Client: Which surface of the target, the bacterial nucleoside triphosphatase NudI, does this minibinder cover?

The target sequence is MRQRTIVCPLIQNDGAYLLCKMADDRGVFPGQWAISGGGVEPGERIEEALRREIREELGEQLLLTEITPWTFSDDIRTKTYADGRKEEIYMIYLIFDCVSANREVKINEEFQDYAWVKPEDLVHYDLNVATRKTLRLKGLL

The starting binder is SDRELFEALVVEDLALAKQILVILRQLRALEGSGQEGEIRRLKREVAPLKKQIRAVMAKERAYWDRQKALRKALGLPDNSGFN

Consultant: The binder's two helices cover a charged target helix bearing Glu48, Arg51, Arg52 and Arg55, and a neighboring patch around target Leu63, Thr65 and Ala101. Its tail loop reaches target Arg4, Glu41 and Pro42. All structures and binding changes here are computed predictions, not observations.

Client: Call the best design so far the template, and compare each candidate with it. Does Phe6Ser/Ser80Asn hurt binding?

Consultant: Yes, it is predicted to hurt badly. In the template, Phe6 on the first helix rests against target Glu48, while the tail's Ser80 only grazes target Arg4 and Glu41. The candidate has no reliable bound structure, and neither mutation can be blamed alone.

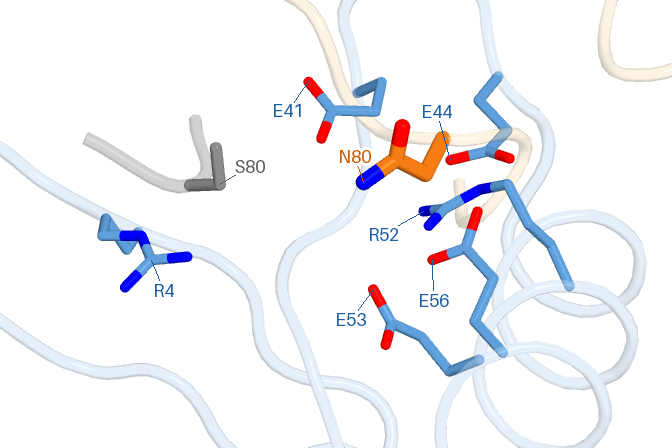
Ser80Asn overlaid on the template's pose near target Arg4 and Glu41, with the old side chain gray, the new one orange and target residues blue. Each close-up shows one of several predicted models, with close polar atoms joined by dashes; the text counts only contacts that most of the models share.

Client: Could Arg54Phe/Phe82Ser weaken the interaction?

Consultant: Unlikely; it is expected to strengthen it, and this becomes the template. Neither old side chain touches the target consistently. Now Phe54, on the second helix, lies against target Gln61, and the tail's Ser82 brushes target Arg4, Gly37 and Glu110. The ring may add useful packing, though either mutation could contribute.

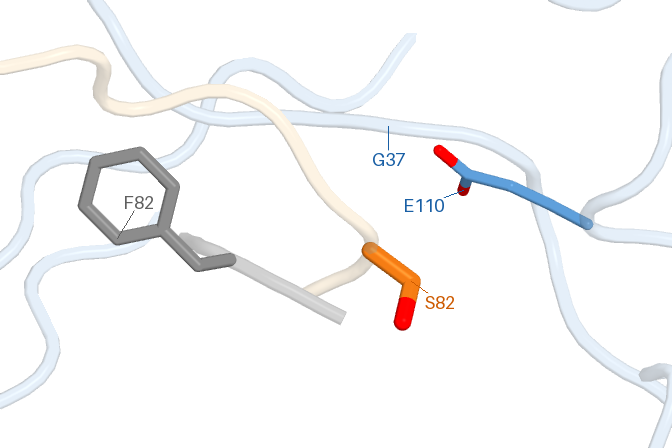
Phe82Ser near target Gly37 and Glu110, with the old binder overlaid on the new pose.

Client: Could Asp78Ser/Asn79Asp give the binder a tighter hold?

Consultant: No, the predicted hold stays similar. In the tail, Ser78 replaces a like-charge encounter with target Glu41 by a hydrogen bond. Binder Asp79 gains a salt bridge to target Arg4 but loses the asparagine's hydrogen bond to the backbone of target Val40. The gains and losses may cancel, and the template stays.

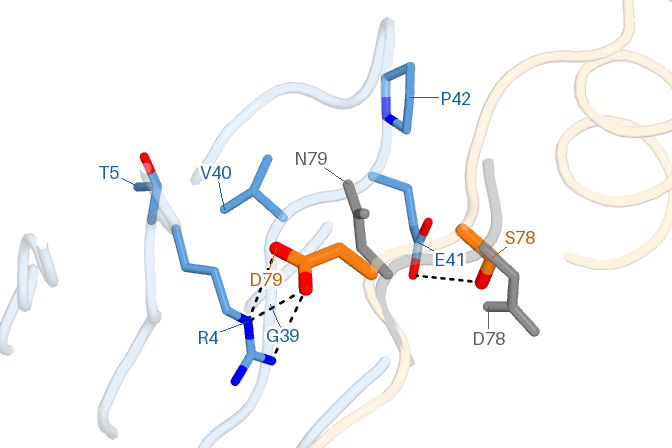
Asp78Ser/Asn79Asp beside target Arg4, Val40 and Glu41.

Client: Does Phe6Ala hurt binding?

Consultant: Yes, severely, according to the prediction. Alanine removes the ring that covers target Glu48, and no convincing complex emerges. Since this is the only mutation, it suggests that the bulk at binder position 6 helps seat the first helix.

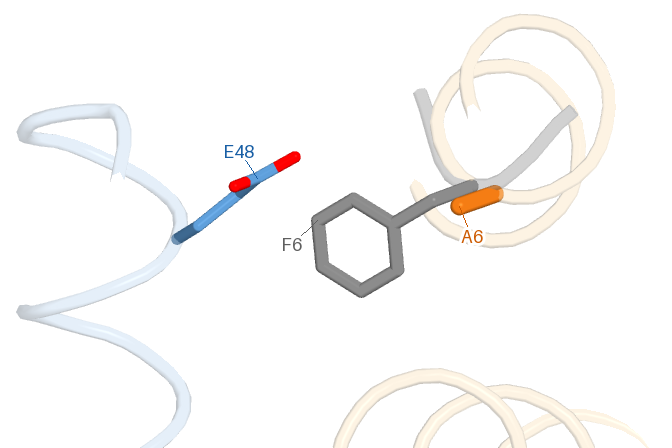
Phe6Ala beside target Glu48.

Client: Could Trp64Asp weaken the interaction?

Consultant: Unlikely; the modelled strength stays similar. Trp64, on the binder's second helix, leans on target Arg51 and Arg52. Aspartate keeps the latter contact and forms a salt bridge with target Arg55, so charge pairing may make up for the lost ring. The template keeps tryptophan.

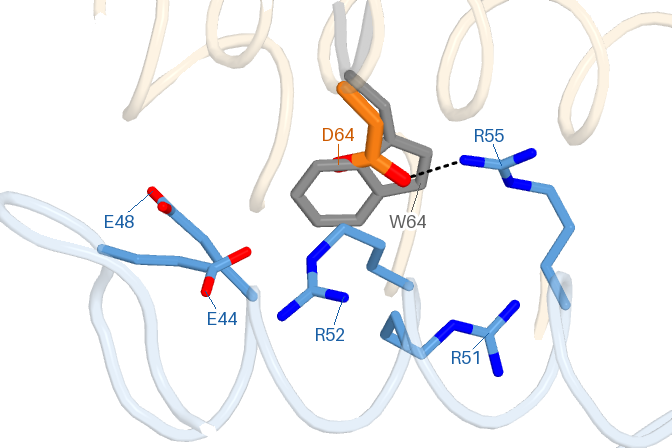
Trp64Asp among target Arg51, Arg52 and Arg55.

Client: Could Arg71Glu tighten the hold?

Consultant: No, a far looser hold is predicted. Binder Arg71 lies against target Glu41 and Pro42, near the like charge of target Arg52. Reversing its charge looks attractive, but the candidate cannot be placed with confidence. Putting an acid beside target Glu41 may be one cost.

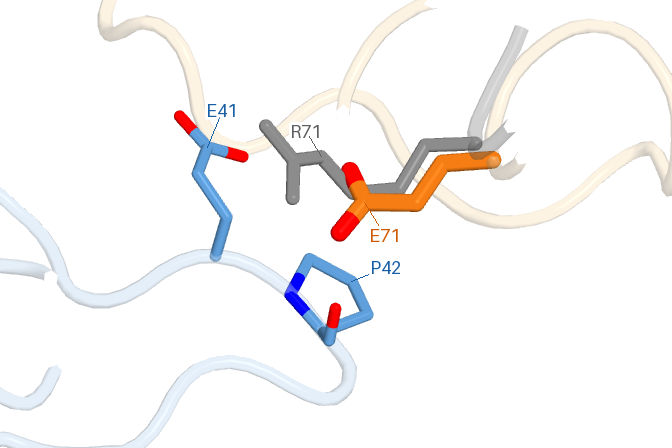
Arg71Glu overlaid on the template's pose beside target Glu41 and Pro42.

Client: Does Phe54Leu/Met57Glu/Ser82Asp hurt binding?

Consultant: Yes, computed binding falls sharply. The template's Phe54 and Met57 meet target Gln61 and Arg55 respectively, and its Ser82 skims target Glu110. The candidate drops a ring and adds acids near acidic parts of the target, but without a trustworthy pose the cause stays open.

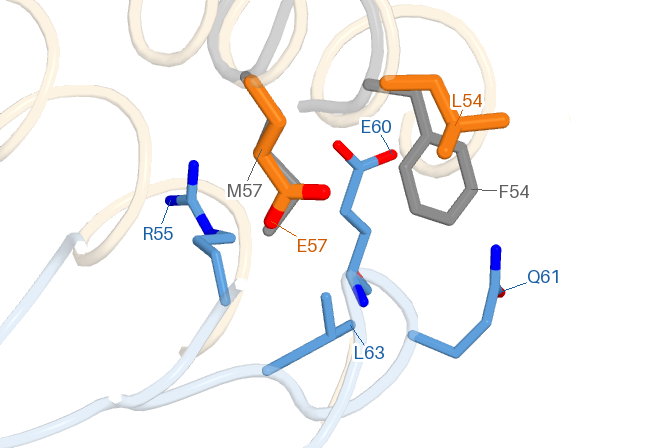
Phe54Leu/Met57Glu overlaid on the template's pose near target Arg55, Glu60 and Gln61.

Client: Could Ile20Tyr/Glu60Tyr/Arg71Leu weaken the interaction?

Consultant: Yes, it is expected to weaken it greatly. The template's Ile20 touches target Leu63, its Glu60 pairs with target Arg55, and its Arg71 covers target Glu41 and Pro42. Crowding, a lost salt bridge or shorter reach could each matter; there is no dependable complex to tell them apart.

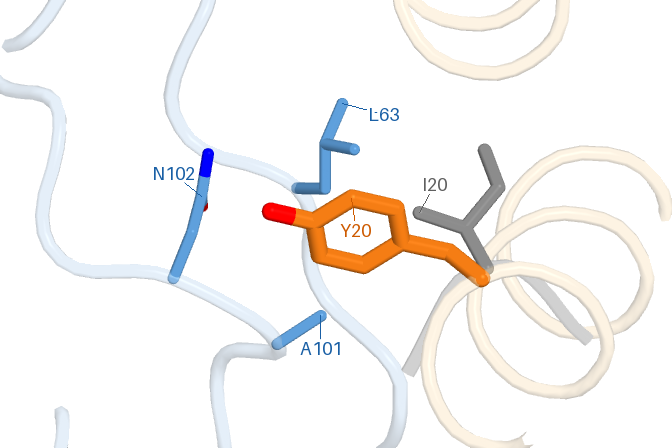
Ile20Tyr overlaid on the template's pose near target Leu63, Ala101 and Asn102.

Client: Could Arg3Phe give a tighter hold?

Consultant: No, the modelled hold is looser. Arg3, early in the binder's first helix, forms a salt bridge with target Glu48 and a hydrogen bond to the backbone of target Gly43. Phenylalanine loses both while still touching target Arg45. Those polar links apparently outweigh the repulsion between the two arginines.

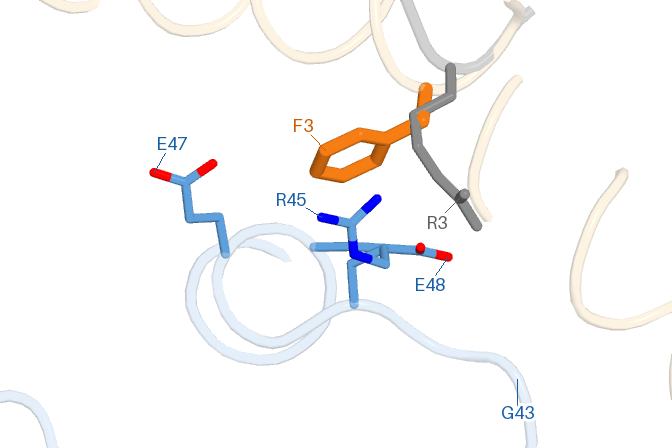
Arg3Phe beside target Gly43, Arg45 and Glu48.

Client: Does Met57Lys hurt binding?

Consultant: No, it is predicted to help, and Lys57 joins the template. This second-helix side chain moves from target Arg55 to target Glu60, where a positive charge may be welcome despite nearby target Arg51. Binder Ala17, Phe54 and Arg61 gain packing, while binder Glu60 loses its salt bridge to target Arg55, so the benefit may come from a broader resettling.

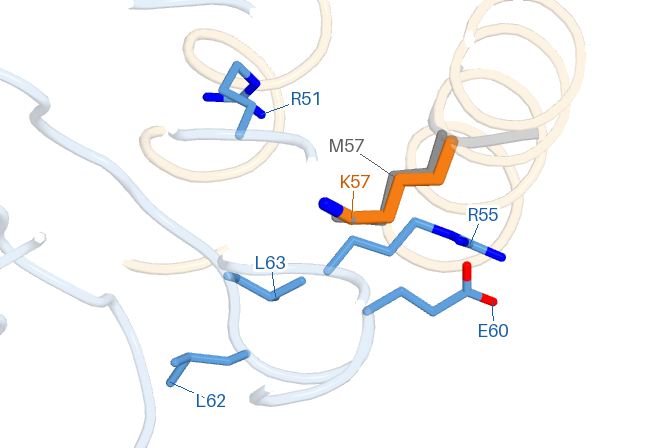
Met57Lys among target Arg51, Arg55 and Glu60.

Client: Could Arg28Lys/Trp64Asp weaken the interaction?

Consultant: Unlikely; it is expected to stay similar. Lys28, on the binder's first helix, preserves the salt bridge to target Asp14, and binder Asp64 again trades broad packing for a bridge to target Arg55. The template is unchanged.

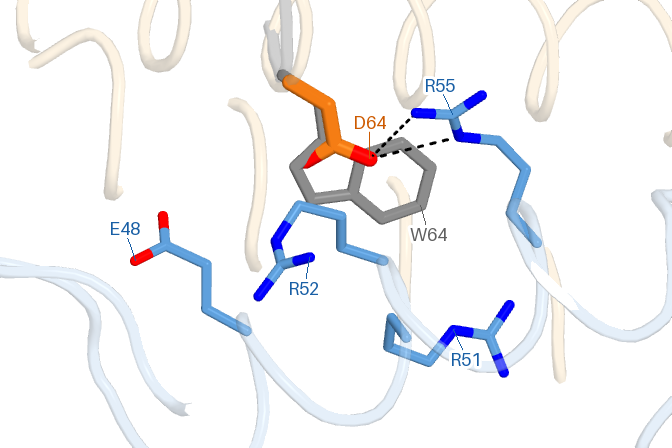
Trp64Asp facing target Arg51, Arg52 and Arg55.

Client: Could Phe6Asn/Ala17Tyr tighten the hold?

Consultant: No, the predicted hold is much looser, with no well-defined complex. The binder loses its ring over target Glu48, and its small Ala17, tucked against target Leu63 and Thr65, becomes bulky. Crowding is plausible, but Phe6Ala suggests that losing the ring could be enough.

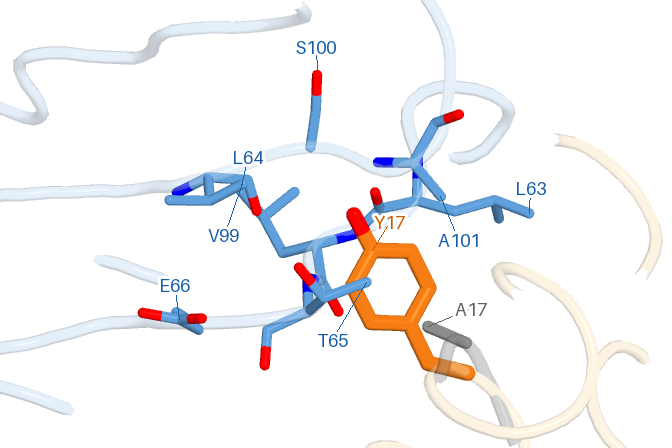
Ala17Tyr overlaid on the template's pose near target Leu63, Leu64 and Thr65.

Client: Does Phe54Arg/Asp78Ile hurt binding?

Consultant: Yes, modelled binding suffers heavily. The template's Phe54 sits against target Glu60 and Gln61, and its Asp78 lies near target Glu41; neither replacement keeps a lasting contact. Binder Asp13 also loses its salt bridge to target Arg51. This fits a useful role for the ring without isolating it.

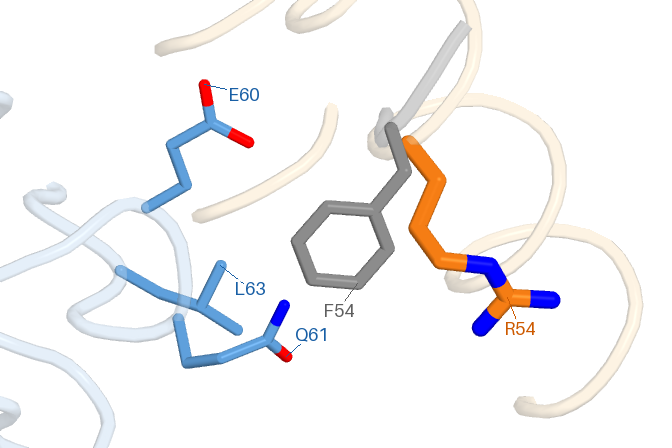
Phe54Arg near target Glu60, Gln61 and Leu63.

Client: Could Trp64Tyr/Asp78Gly weaken the interaction?

Consultant: Unlikely; the computed strength is about the same, so the template stands. Like tryptophan, tyrosine spans target Arg51, Arg52 and Arg55, and it adds hydrogen bonds to the backbone of target Glu48 and Arg52. Glycine removes a like charge near target Glu41. Packing lost at binder Phe54 and Arg61 may offset these gains.

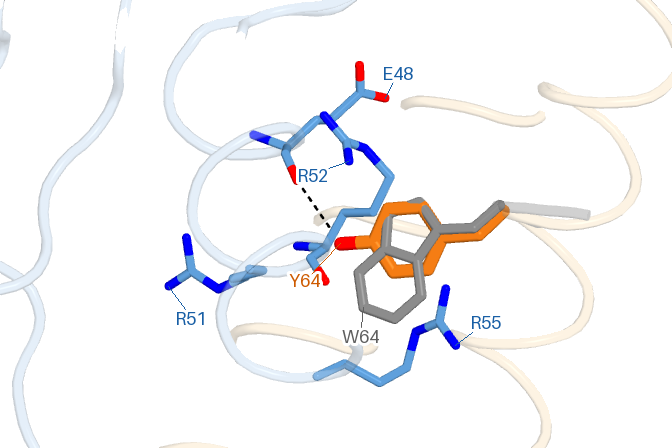
Trp64Tyr among target Glu48, Arg51, Arg52 and Arg55.

Client: Could Trp64Asp alone tighten this template's hold?

Consultant: No, the expected hold stays similar, and tryptophan remains. Aspartate gives up contact with target Arg51, still touches target Arg52 and pairs with target Arg55. This arginine cluster seems to accept either an aromatic face or an opposite charge.

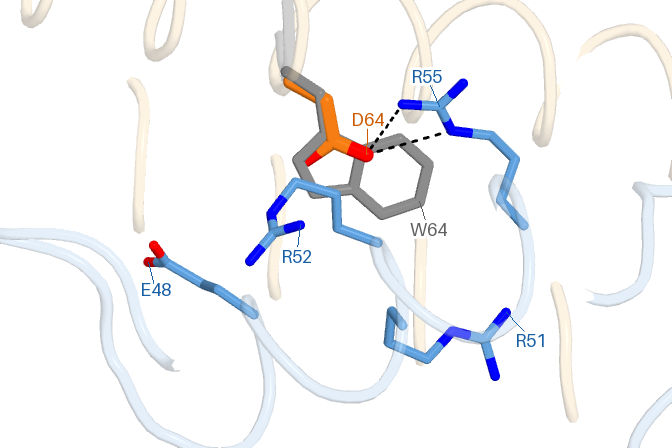
Trp64Asp beside target Arg51, Arg52 and Arg55.

Client: Does Phe6Tyr/Leu21Ala/Arg28Lys hurt binding?

Consultant: No, it is predicted to help, and all three enter the template. Each keeps its partner: binder Tyr6 meets target Glu48, binder Ala21 meets target Ala101, and binder Lys28 pairs with target Asp14. Binder Leu24 now reaches target Ala101 too, and binder Glu60 bridges to target Arg51, although binder Leu14 and Lys57 lose some packing. The smaller alanine may let the helix settle closer, but no mutation earns the credit alone.

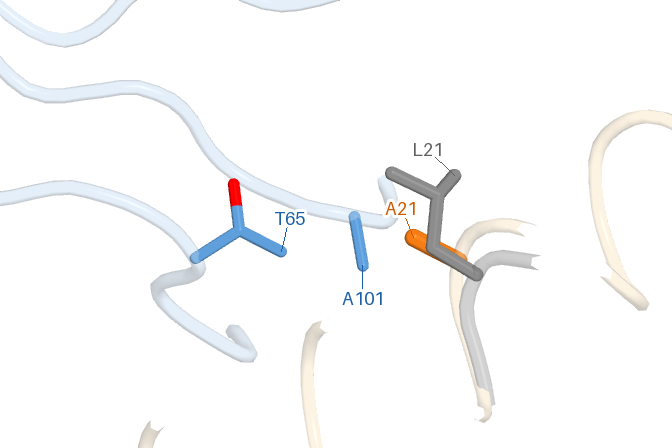
Leu21Ala near target Thr65 and Ala101.

Client: Could Asn79Thr weaken the interaction?

Consultant: Unlikely; predicted binding is similar, and the template keeps asparagine. Both residues use their backbone to hydrogen-bond with target Arg4 and Glu41, which may explain the tolerance. Threonine adds a side-chain bond to that glutamate without a clear benefit.

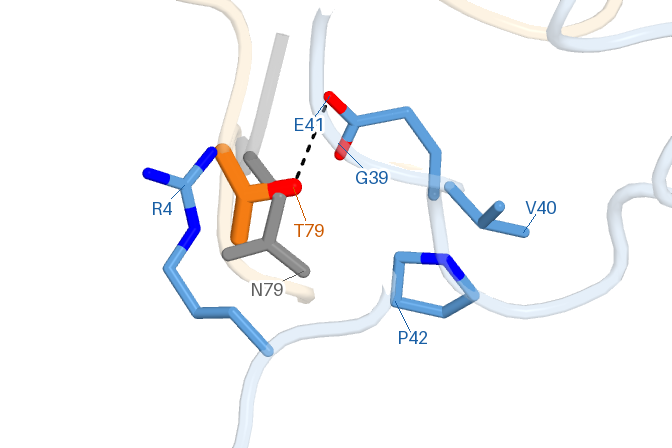
Asn79Thr beside target Arg4 and Glu41.

Client: Could Leu14Val/Asp78Ser/Asn83Leu give a tighter hold?

Consultant: No, the modelled hold stays similar, so none is kept. Binder Val14 only grazes target Thr65, where leucine sits firmly, and serine removes the like charge beside target Glu41. The binder's terminal residue trades a hydrogen bond to target Gly37 for nonpolar contact with target Ile6. Salt bridges to target Arg51 also disappear, and the contacts don't show why it all balances.

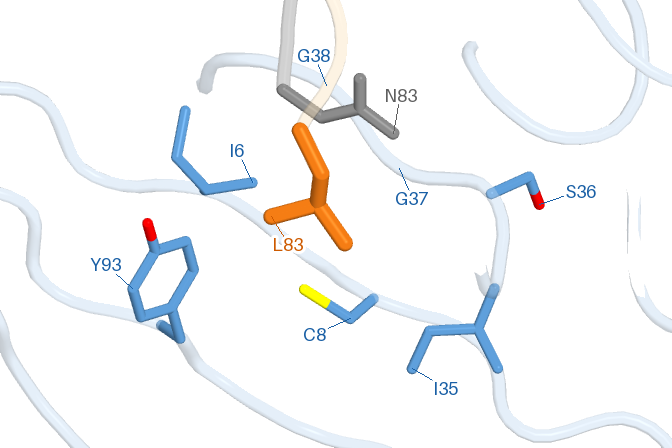
Asn83Leu near target Ile6 and Gly37.

Client: Does Ala17Gln/Lys57Leu/Leu76Phe hurt binding?

Consultant: Yes, a large loss is predicted. Binder position 17 shifts from target Thr65 to target Leu63 and the backbone of target Leu64. Binder Leu57 sheds the like charge near target Arg51 and touches target Arg55 and Glu60, while binder Phe76 stays on target Pro42. However, binder Arg3, Asp13 and Leu14 lose contacts, suggesting that the first helix is unsettled.

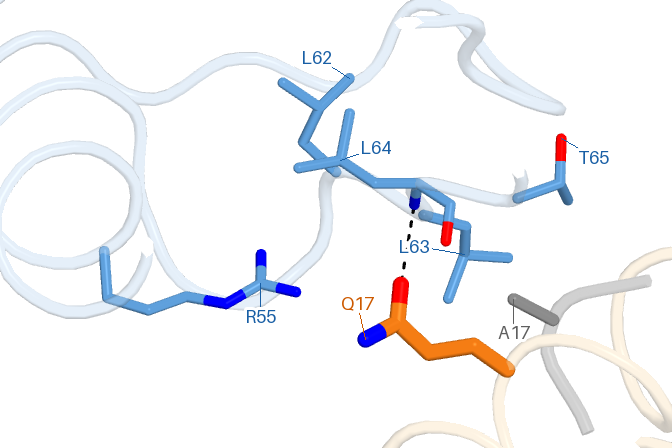
Ala17Gln near target Leu63, Leu64 and Thr65.

Client: Which design comes out best overall?

Consultant: The template carrying Phe6Tyr/Leu21Ala/Arg28Lys/Arg54Phe/Met57Lys/Phe82Ser. It is predicted to bind far better than the start, with a confidently modelled interface.

Its sequence is SDRELYEALVVEDLALAKQIAVILRQLKALEGSGQEGEIRRLKREVAPLKKQIFAVKAKERAYWDRQKALRKALGLPDNSGSN

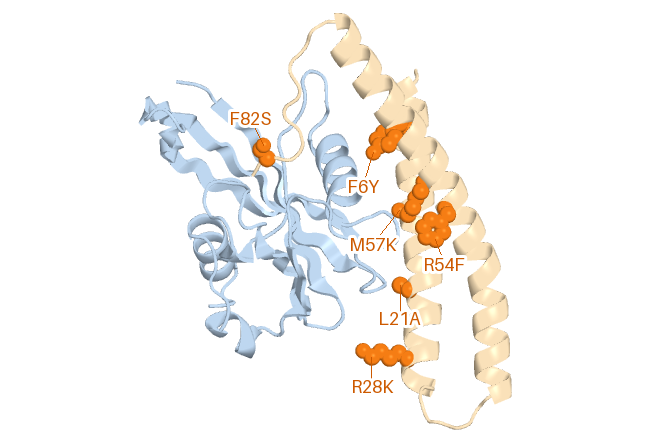
The whole final complex, with the target pale blue, the binder pale orange and side chains that differ from the start as orange spheres.

Client: What does this target want from a binder?

Consultant: On the binder's first helix, the predictions favor Arg3 and an aromatic ring at position 6, both meeting target Glu48. The best design continues with an acid at 13 for target Arg51, nonpolar side chains over target Leu63, Thr65 and Ala101, including small ones at 17 and 21, and a positive charge at 28 for target Asp14.

On the second helix, they favor Lys57 near target Glu60, Arg71 over target Glu41 and Pro42, and probably Phe54 against target Gln61. Binder position 64 accepts tryptophan, tyrosine or aspartate against the target's arginines. The tail relies largely on backbone hydrogen bonds and tolerates several substitutions.

The predictions argue against shrinking binder position 6, giving up the polar links of its Arg3, or reversing the charge at 71. Larger residues at 17 and loss of the ring at 54 also look risky, though that evidence comes only from combined mutations.